Nanobody edits against SpoIIID

A phenylalanine at the end of a helix, with a leucine beside it, gives a greasy patch to an otherwise largely polar site on SpoIIID, a sporulation transcriptional regulator from Bacillota. The binder is a 120-residue nanobody, numbered sequentially along its chain. All structures and binding effects described here come from computation, and none from measurement.

Target sequence: MQDHIRQRVLDISRHIIKTSATVRKTATLFGVSKSTVHKDVTERLPSINEQMALEVRKILDTNKAERHLRGGEATRKKYKEQEDSSLPGKDFPYS

Starting nanobody: QVQLQESGGGLVQPGGSLRLSCAASGSISMILNSGWYRQAPGKQREQVATIGRYGGAKYADSVKGRFTISRDNAKNTVYLQMNSLKPEDTAVYYCNALIMYPDDSTVDSWGQGTQVTVSS

The predicted pose of the binder on its target:
């Protein structure tokens, strides 16, 4: 495993453990894809630190359960797509 | 609070080169996504180049092949190498960075800007 990937996996994992951030929020914050975050913490992290991997898995499972309970079947049908991933479009202010 | 300090701007002839630096000072955990923006008089600020902490650089079409963004994470510094400069590159260049503090809070921070003038 390349050193920069190991560091990315550790940075991402520590952040999730400390803040309980979702995969989506973490991906946006660290500038990587959601699939990269997921692969880092599910496939790469166990070989680096098994205890952290278990802890992150718990957090992700909890986040998923909360999303399901909050799922809002009503809102799902209302939105055509939330792929407007621009989401707050908020990235950098114009001054 | 973090301070972003740009340097490396100045006056240069067409075809010349400049290297901009943006150093973050203060007690920070890391710089995440960062980049360079520019604003010429009477124009809107535009994105020039961005770079993620783990790679992934993006460039405006007008600078592709001439500008290179890079970063040195150990020095908390982001660079913009500008080659083959043209008069239309004349602008104030601003550094922007998403800063993570040790408590995992994040702040979107901007530098004060550095003037780049490309003139015959």
């Amino acid at each position: 495993m390349q050193d920069h990937i190991r560091q990315r996996v550790l940075d991402i994992s520590r952040h999730i453990i400390k803040t309980s951030a979702t995969v989506r929020k973490t991906a946006t914050l660290f500038g990587v894809s959601k699939s990269t975050v997921h692969k880092d913490v599910t496939e790469r992290l166990p070989s680096i630190n098994e205890q952290m991997a278990l802890e992150v898995r718990k957090i992700l499972d909890t986040n998923k359960a909360e999303r399901h309970l909050r799922g809002g079947e009503a809102t799902r049908k209302k939105y055509k797509e939330q792929e407007d991933s621009s989401l707050p479009g908020k990235d950098f202010p114009y001054s | 609070q973090v301070q972003l300090q740009e340097s490396g701007g100045g006056l240069v002839q067409p075809g010349g080169s400049l290297r901009l630096s943006c150093a973050a000072s203060g007690s920070i955990s890391m710089i995440l996504n960062s980049g360079w923006y520019r604003q010429a008089p009477g124009k809107q600020r535009e994105q020039v180049a961005t770079i993620g902490r783990y790679g992934g650089a993006k460039y405006a079409d007008s600078v592709k092949g001439r500008f290179t963004i890079s970063r040195d994470n150990a020095k908390n510094t982001v660079y913009l190498q500008m080659n083959s400069l043209k008069p239309e590159d004349t602008a104030v260049y601003y550094c922007n960075a998403l800063i993570m503090y040790p408590d995992d809070s994040t702040v979107d921070s901007w530098g004060q800007g550095t003037q780049v003038t490309v003139s015959s």

In the starting model, the binder's Leu32 (CDR1) and Met100 (CDR3) rest against the target's Leu29 and Phe30. Binder Met30, Arg53 and Tyr54 gather around target Asp11, while binder Pro102 and Asp104 reach target Lys18. Each step edits the binder and is compared with the best design so far, initially this one.

Step 1. Problem: What does Leu98→Arg/Pro102→Arg/Thr106→Pro do in CDR3? Solution: Predicted binding is weaker, and the starting design stays. Arg98 trades a faint contact with target Leu29 for one with Tyr94, and Pro106 still lies against Leu29, but position 102 loses its backbone hydrogen bond to target Lys18. As the binder moves, its Leu32 and Met100 leave target Leu29, and its Asp104 stops resting on His15. These losses probably outweigh the new contact.

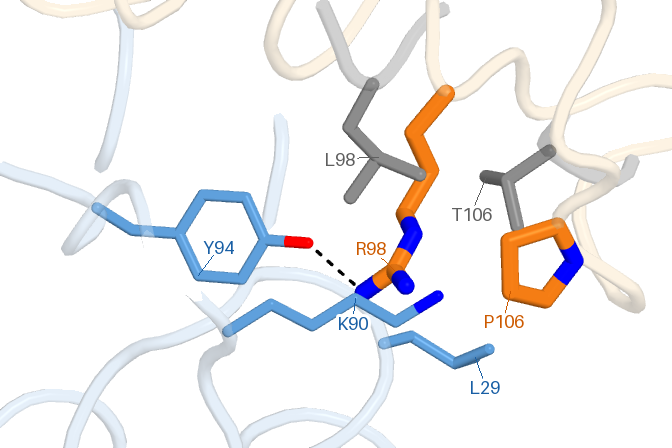
Leu98→Arg and Thr106→Pro near target Leu29, Lys90 and Tyr94, with old side chains gray, new ones orange and target residues blue. Dashes in these pictures mark polar contacts in a single prediction; the description keeps to bonds found in a majority of the models.

Step 2. Problem: How does Leu32→Met/Pro102→Val fare? Solution: The pair is predicted to be very harmful and is dropped. Leu32 had covered target Leu29 and Phe30, and Pro102 had bonded through its backbone to target Lys18; the variant has no reliable placement. Methionine is more flexible than leucine, and valine lacks proline's ring, so either might loosen the fit.

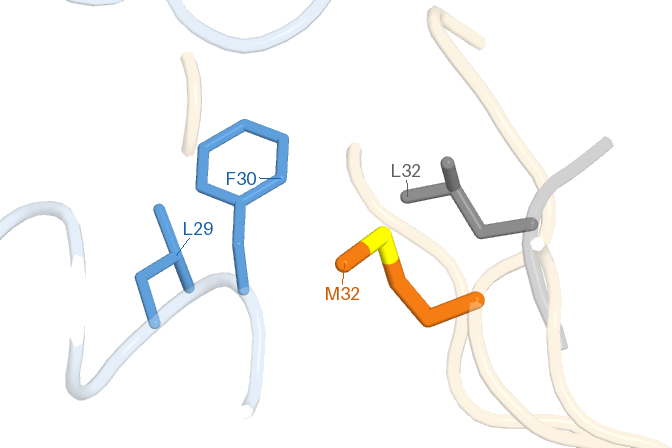
Leu32→Met beside target Leu29 and Phe30.

Step 3. Problem: What follows from Tyr54→Val/Asp108→Ala, in CDR2 and CDR3? Solution: Predicted binding is far weaker, so neither edit is kept. Tyr54 had lain against target Arg8, Asp11 and Phe30 and hydrogen-bonded to Asp11, whereas Asp108 had no lasting contact. No trustworthy complex emerges, plausibly because valine supplies neither the broad ring nor the hydroxyl.

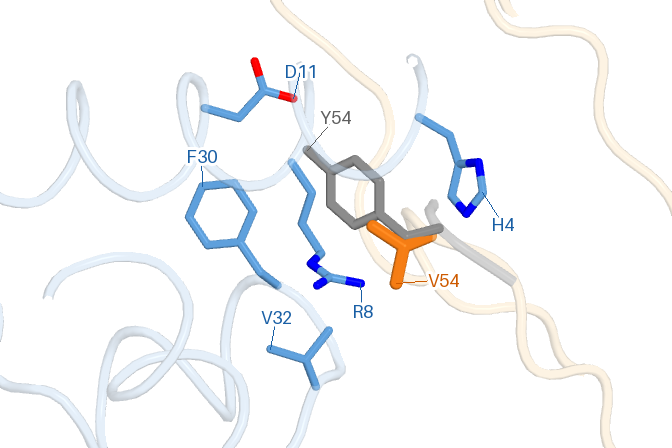
Tyr54→Val with target Arg8, Asp11 and Phe30.

Step 4. Problem: And Tyr54→Lys/Asp108→Phe, at the same positions? Solution: This is computed to be strongly unfavorable and is set aside. Lysine could in principle pair with target Asp11, but it would also bring positive charge near Arg8 and offer Phe30 no ring. The model cannot place the binder convincingly, so that explanation is tentative.

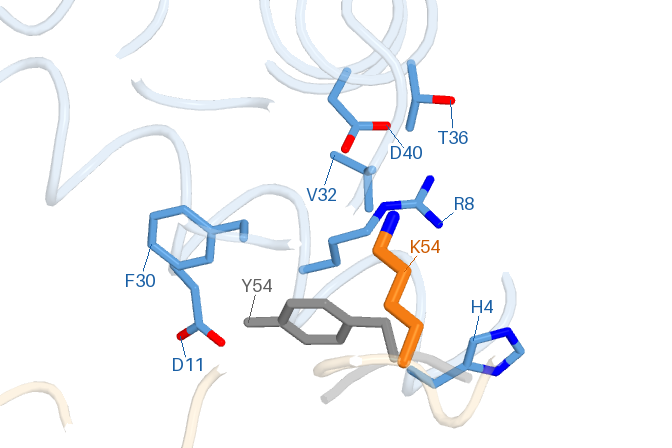
Tyr54→Lys among target Arg8, Asp11, Phe30 and Val32.

Step 5. Problem: What is the effect of Gly52→Arg/Leu98→Arg, in CDR2 and CDR3? Solution: Predicted binding is stronger, and this becomes the best design so far. Gly52 had no stable contact; in the adjusted complex, Arg52 hydrogen-bonds to the backbone of target Gly31. Arg98 grazes target Thr28 as well as Leu29. Arginine suits exposed backbone carbonyls near a helix end, which may explain the gain. Leu98→Arg also appeared in step 1, so its partners evidently matter.

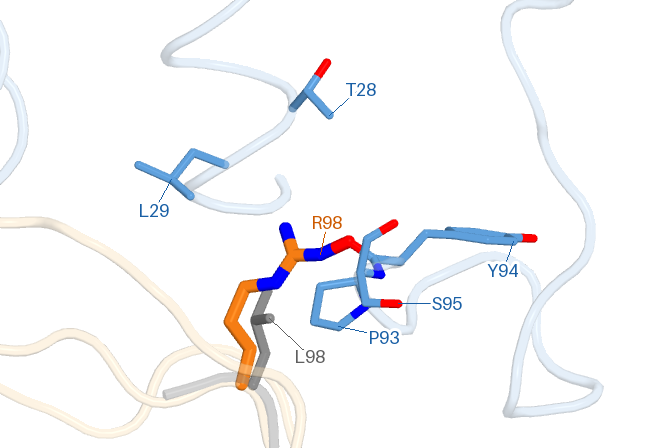
Leu98→Arg near target Thr28, Leu29 and Tyr94.

Step 6. Problem: What comes of Met30→Asn/Leu32→Trp/Met100→Asp, in CDR1 and CDR3? Solution: The trio is predicted to be very harmful and is discarded. Met30 had leaned on target Asp11, and Leu32 and Met100 on target Leu29 and Phe30. The new arrangement is uncertain, but a charged aspartate ought to suit that greasy patch poorly, and tryptophan may crowd it.

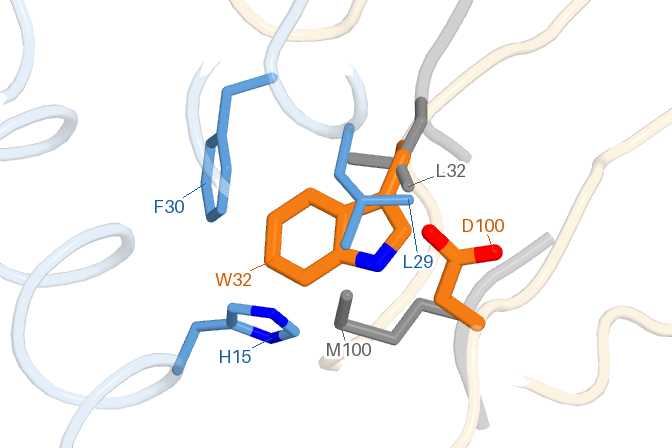
Leu32→Trp and Met100→Asp by target His15, Leu29 and Phe30.

Step 7. Problem: How does Ser29→Leu/Pro102→Arg compare, in CDR1 and CDR3? Solution: It is predicted to be harmless but no real help, and the step 5 design stays. The binder's new Leu29 brushes target Arg14, where serine made no steady contact, and framework Trp110 meets target Gly89 as the binder shifts. Arg102 keeps the backbone hydrogen bond to target Lys18, so that bond does not require proline.

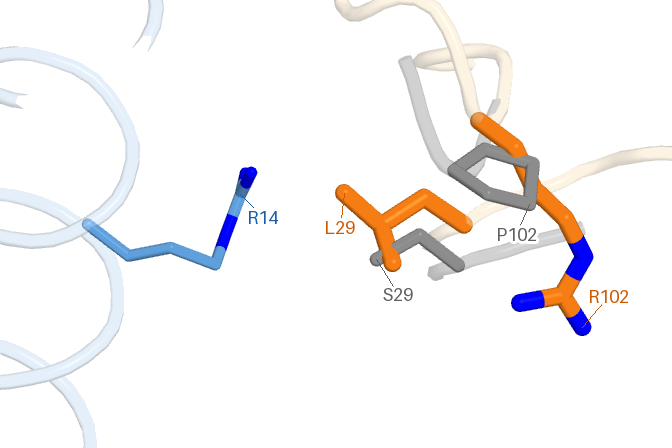
Pro102→Arg and Ser29→Leu with target Arg14.

Step 8. Problem: What about Ser29→Leu/Met100→Leu? Solution: Predicted binding is much weaker, and the pair is dropped. No dependable complex forms. Since Ser29→Leu was tolerated in step 7, suspicion falls on the loss of Met100, whose long, unbranched chain may fit against target Leu29 and Phe30 in a way leucine cannot.

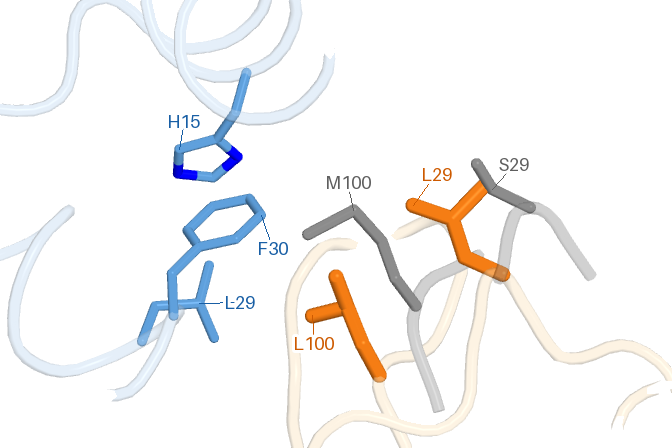
Met100→Leu and Ser29→Leu with target His15, Leu29 and Phe30.

Step 9. Problem: What happens with Leu32→Phe/Tyr54→Phe/Asp108→Gly, one edit in each CDR? Solution: The set is computed to be highly unfavorable and is not kept. The binder's position becomes unclear. Phe54 retains a ring but lacks the hydroxyl available to bond with target Asp11, and Phe32 adds bulk where leucine met target Leu29 and Phe30. Either could be responsible, as could a glycine loosening CDR3.

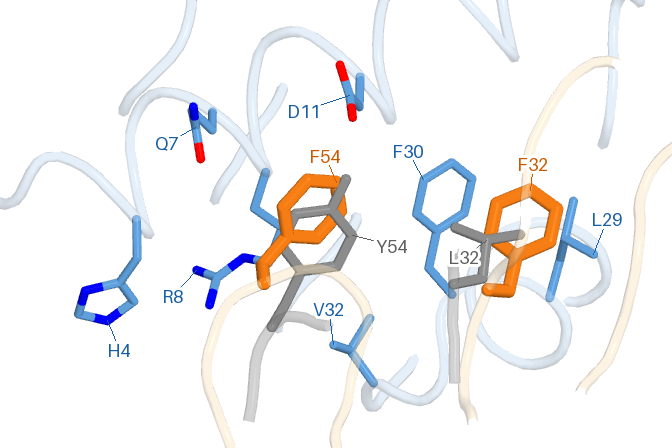
Tyr54→Phe and Leu32→Phe with target Arg8, Asp11, Leu29 and Phe30.

Step 10. Problem: What does Gly35→Asn/Asp108→Glu do, in CDR1 and CDR3? Solution: The pair is predicted to be helpful and joins the two arginines in the best design so far. Neither position holds a steady contact with the target before or after. The binder settles differently, but the contacts do not explain the gain.

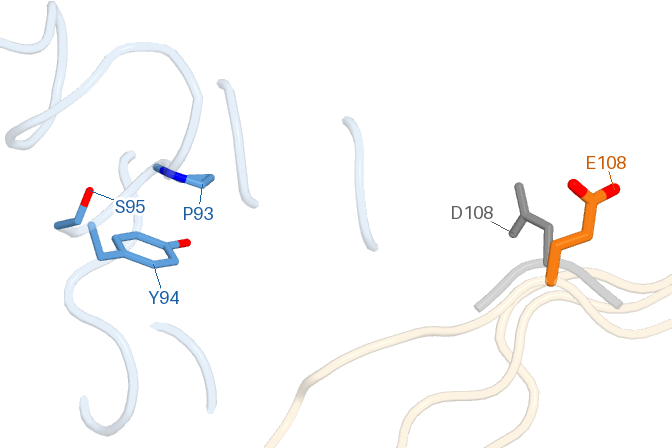
Asp108→Glu with target Pro93, Tyr94 and Ser95.

Step 11. Problem: How does Arg53→Gly/Asp104→Asn turn out, in CDR2 and CDR3? Solution: Predicted binding is far weaker, and both edits are discarded. Arg53 had only skimmed target Asp11 at this stage, but Asp104 had formed a salt bridge with target Lys18, hydrogen-bonded to His15 and nestled against both and Thr19. Losing its charge is a plausible cause, though no reliable structure is available to confirm it.

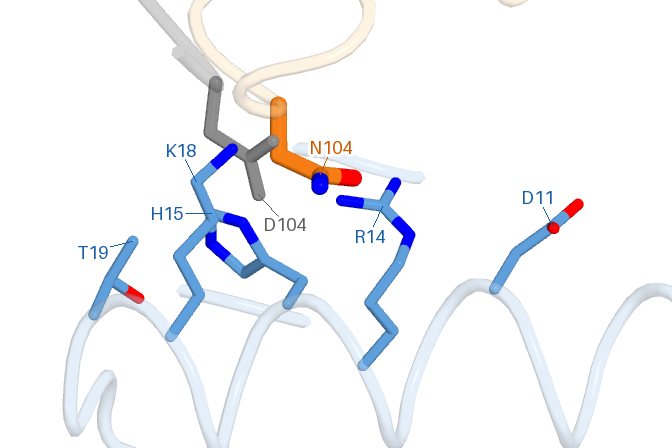
Asp104→Asn among target Arg14, His15, Lys18 and Thr19.

Step 12. Problem: What results from Ser29→Tyr/Asp104→Tyr/Thr106→Lys? Solution: These edits are computed to be very unfavorable and are left behind. The model finds no convincing fit. Tyr104 cannot replace the salt bridge to target Lys18, and Lys106 puts a charge where threonine lightly touched target Leu29. Ser29 had no regular contact to lose.

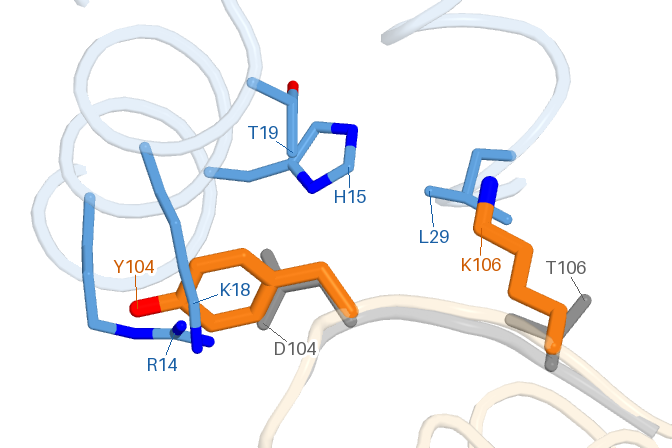
Asp104→Tyr and Thr106→Lys near target His15, Lys18 and Leu29.

Step 13. Problem: What does Leu32→Arg/Asp104→Glu bring? Solution: Predicted binding is much weaker, so the step 10 design stands. The variant cannot be placed with confidence. Arg32 would bring charge to target Leu29 and Phe30, while Glu104 keeps its charge but may be too long for aspartate's niche by target His15 and Lys18. The two effects cannot be separated.

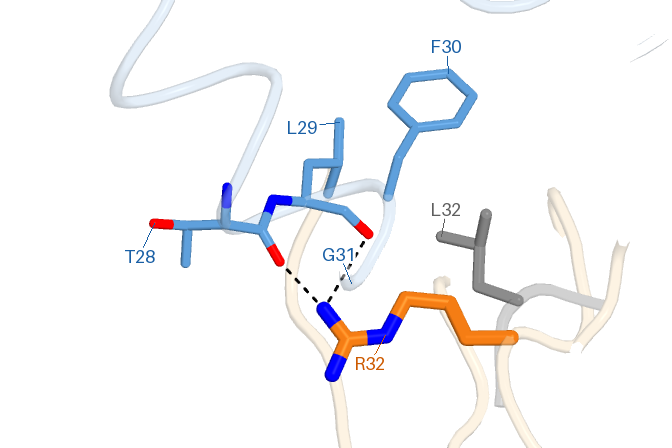
Leu32→Arg beside target Thr28, Leu29, Phe30 and Gly31.

Step 14. Problem: How does Arg52→Asn/Tyr54→Lys/Met100→Tyr fare? Solution: The combination is predicted to be severely harmful and is dropped. It replaces the binder's link to the backbone of target Gly31 and two of the side chains covering Phe30. With so much disturbed and no credible complex, no single edit can be blamed.

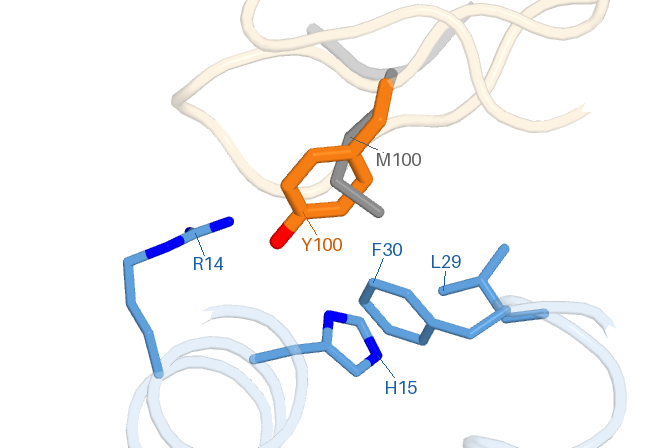
Met100→Tyr near target His15, Leu29 and Phe30.

Step 15. Problem: What is the result of Tyr54→Ile/Asp103→Phe, in CDR2 and CDR3? Solution: Predicted binding is far weaker, and neither edit survives. Isoleucine's side chain cannot hydrogen-bond to target Asp11, and Phe103 removes a negative charge that sat at the edge of target Lys18. Both losses could matter, though the binding geometry is unresolved.

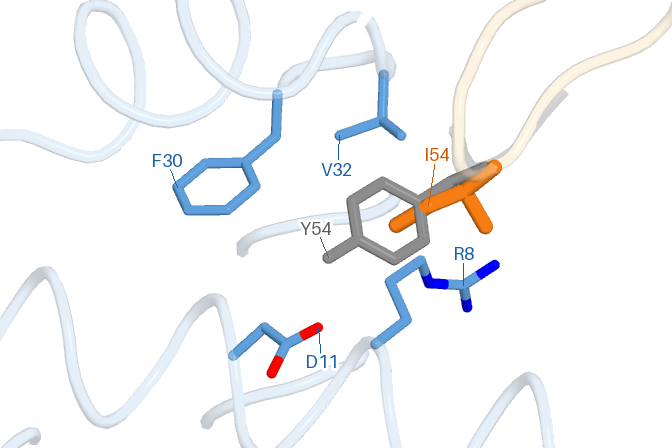
Tyr54→Ile with target Arg8, Asp11, Phe30 and Val32.

Step 16. Problem: What happens under Leu32→Met/Tyr54→Leu/Thr106→Trp? Solution: This is computed to be strongly unfavorable and is not carried forward. The originals lay around target Leu29 and Phe30, with Tyr54 also bonding to Asp11. All three replacements are hydrophobic, yet no well-defined complex appears, suggesting that greasiness alone cannot substitute for shape and hydrogen bonding.

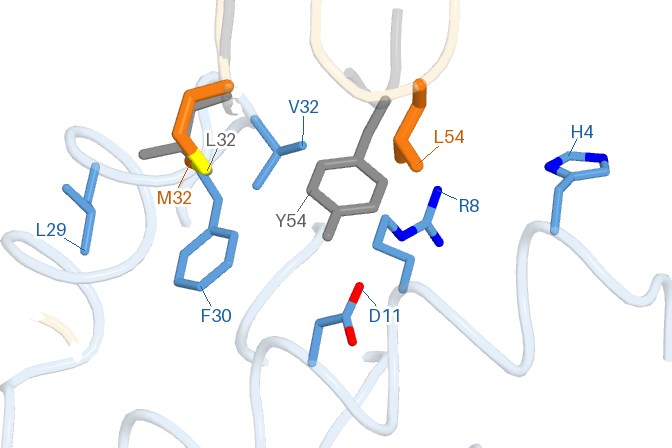
Tyr54→Leu and Leu32→Met with target Arg8, Asp11, Leu29 and Phe30.

Step 17. Problem: And what of Met30→Gln/Tyr54→Phe? Solution: The pair is predicted to be very harmful and is set aside. Both original residues touched target Asp11, and the variant has no settled position. As in step 9, the missing tyrosine hydroxyl is a suspect, although the more polar Gln30 may contribute.

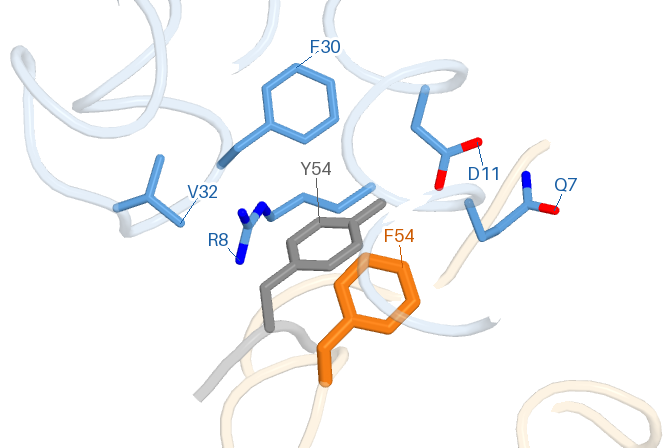
Tyr54→Phe near target Arg8, Asp11 and Phe30.

Step 18. Problem: What does Ser29→Leu/Asn33→Asp/Tyr101→Leu do, in CDR1 and CDR3? Solution: Predicted binding is stronger, and all three edits are kept. Binder Leu29 again brushes target Arg14, while positions 33 and 101 make no lasting contact before or after. As the binder shifts, its Arg98 gains a hydrogen bond to the backbone of target Leu29, and its Leu32 slips off that residue. The new bond may help, but no one edit can be credited.

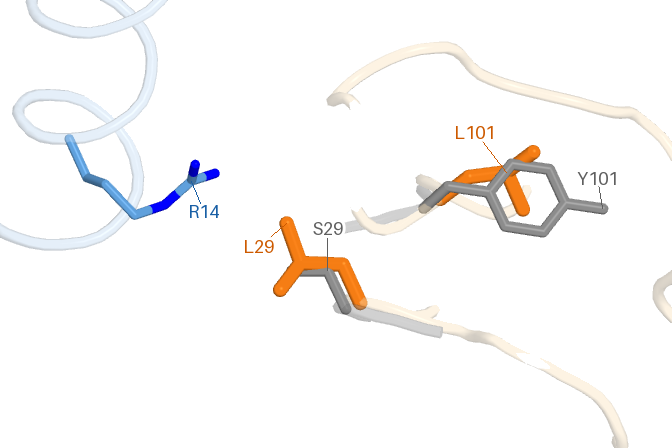
Ser29→Leu and Tyr101→Leu with target Arg14.

The best design overall is that of step 18, carrying Ser29→Leu/Asn33→Asp/Gly35→Asn/Gly52→Arg/Leu98→Arg/Tyr101→Leu/Asp108→Glu. Its predicted binding is far stronger than the starting design's, and its interface is modelled with confidence.

Final nanobody: QVQLQESGGGLVQPGGSLRLSCAASGSILMILDSNWYRQAPGKQREQVATIRRYGGAKYADSVKGRFTISRDNAKNTVYLQMNSLKPEDTAVYYCNARIMLPDDSTVESWGQGTQVTVSS

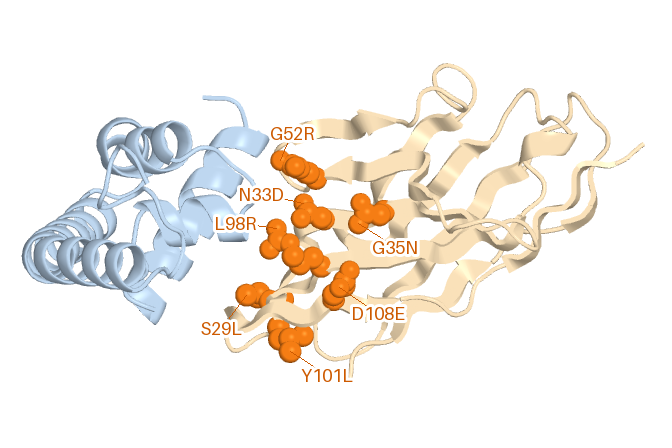
The whole final complex, with the target pale blue, the binder pale orange and side chains that differ from the start as orange spheres.

What does this target want? The predictions favor keeping the binder's core contacts, though edits always came in groups, so each position's role is inferred. Tyr54 offers a ring to target Arg8, Phe30 and Val32 and a hydrogen bond to Asp11, with Met30 and a salt bridge from Arg53 alongside. Leu32 and Met100 supply moderately sized hydrophobic side chains for target Phe30, and Met100 and Thr106 cover target Leu29. Asp104 provides a short acid that bridges to target Arg14 and Lys18 and hydrogen-bonds to His15, while the backbone at binder position 102 also holds Lys18.

The predictions also favor edits around that core, including arginines at binder positions 52 and 98, which can reach the target's backbone near the helix end, although the Arg52 bond is not among the final model's contacts. They argue against placing charge or extra bulk on the greasy patch, and against replacing Tyr54, Leu32, Met100 or Asp104: every variant that did so, even with a close chemical relative, has far weaker predicted binding.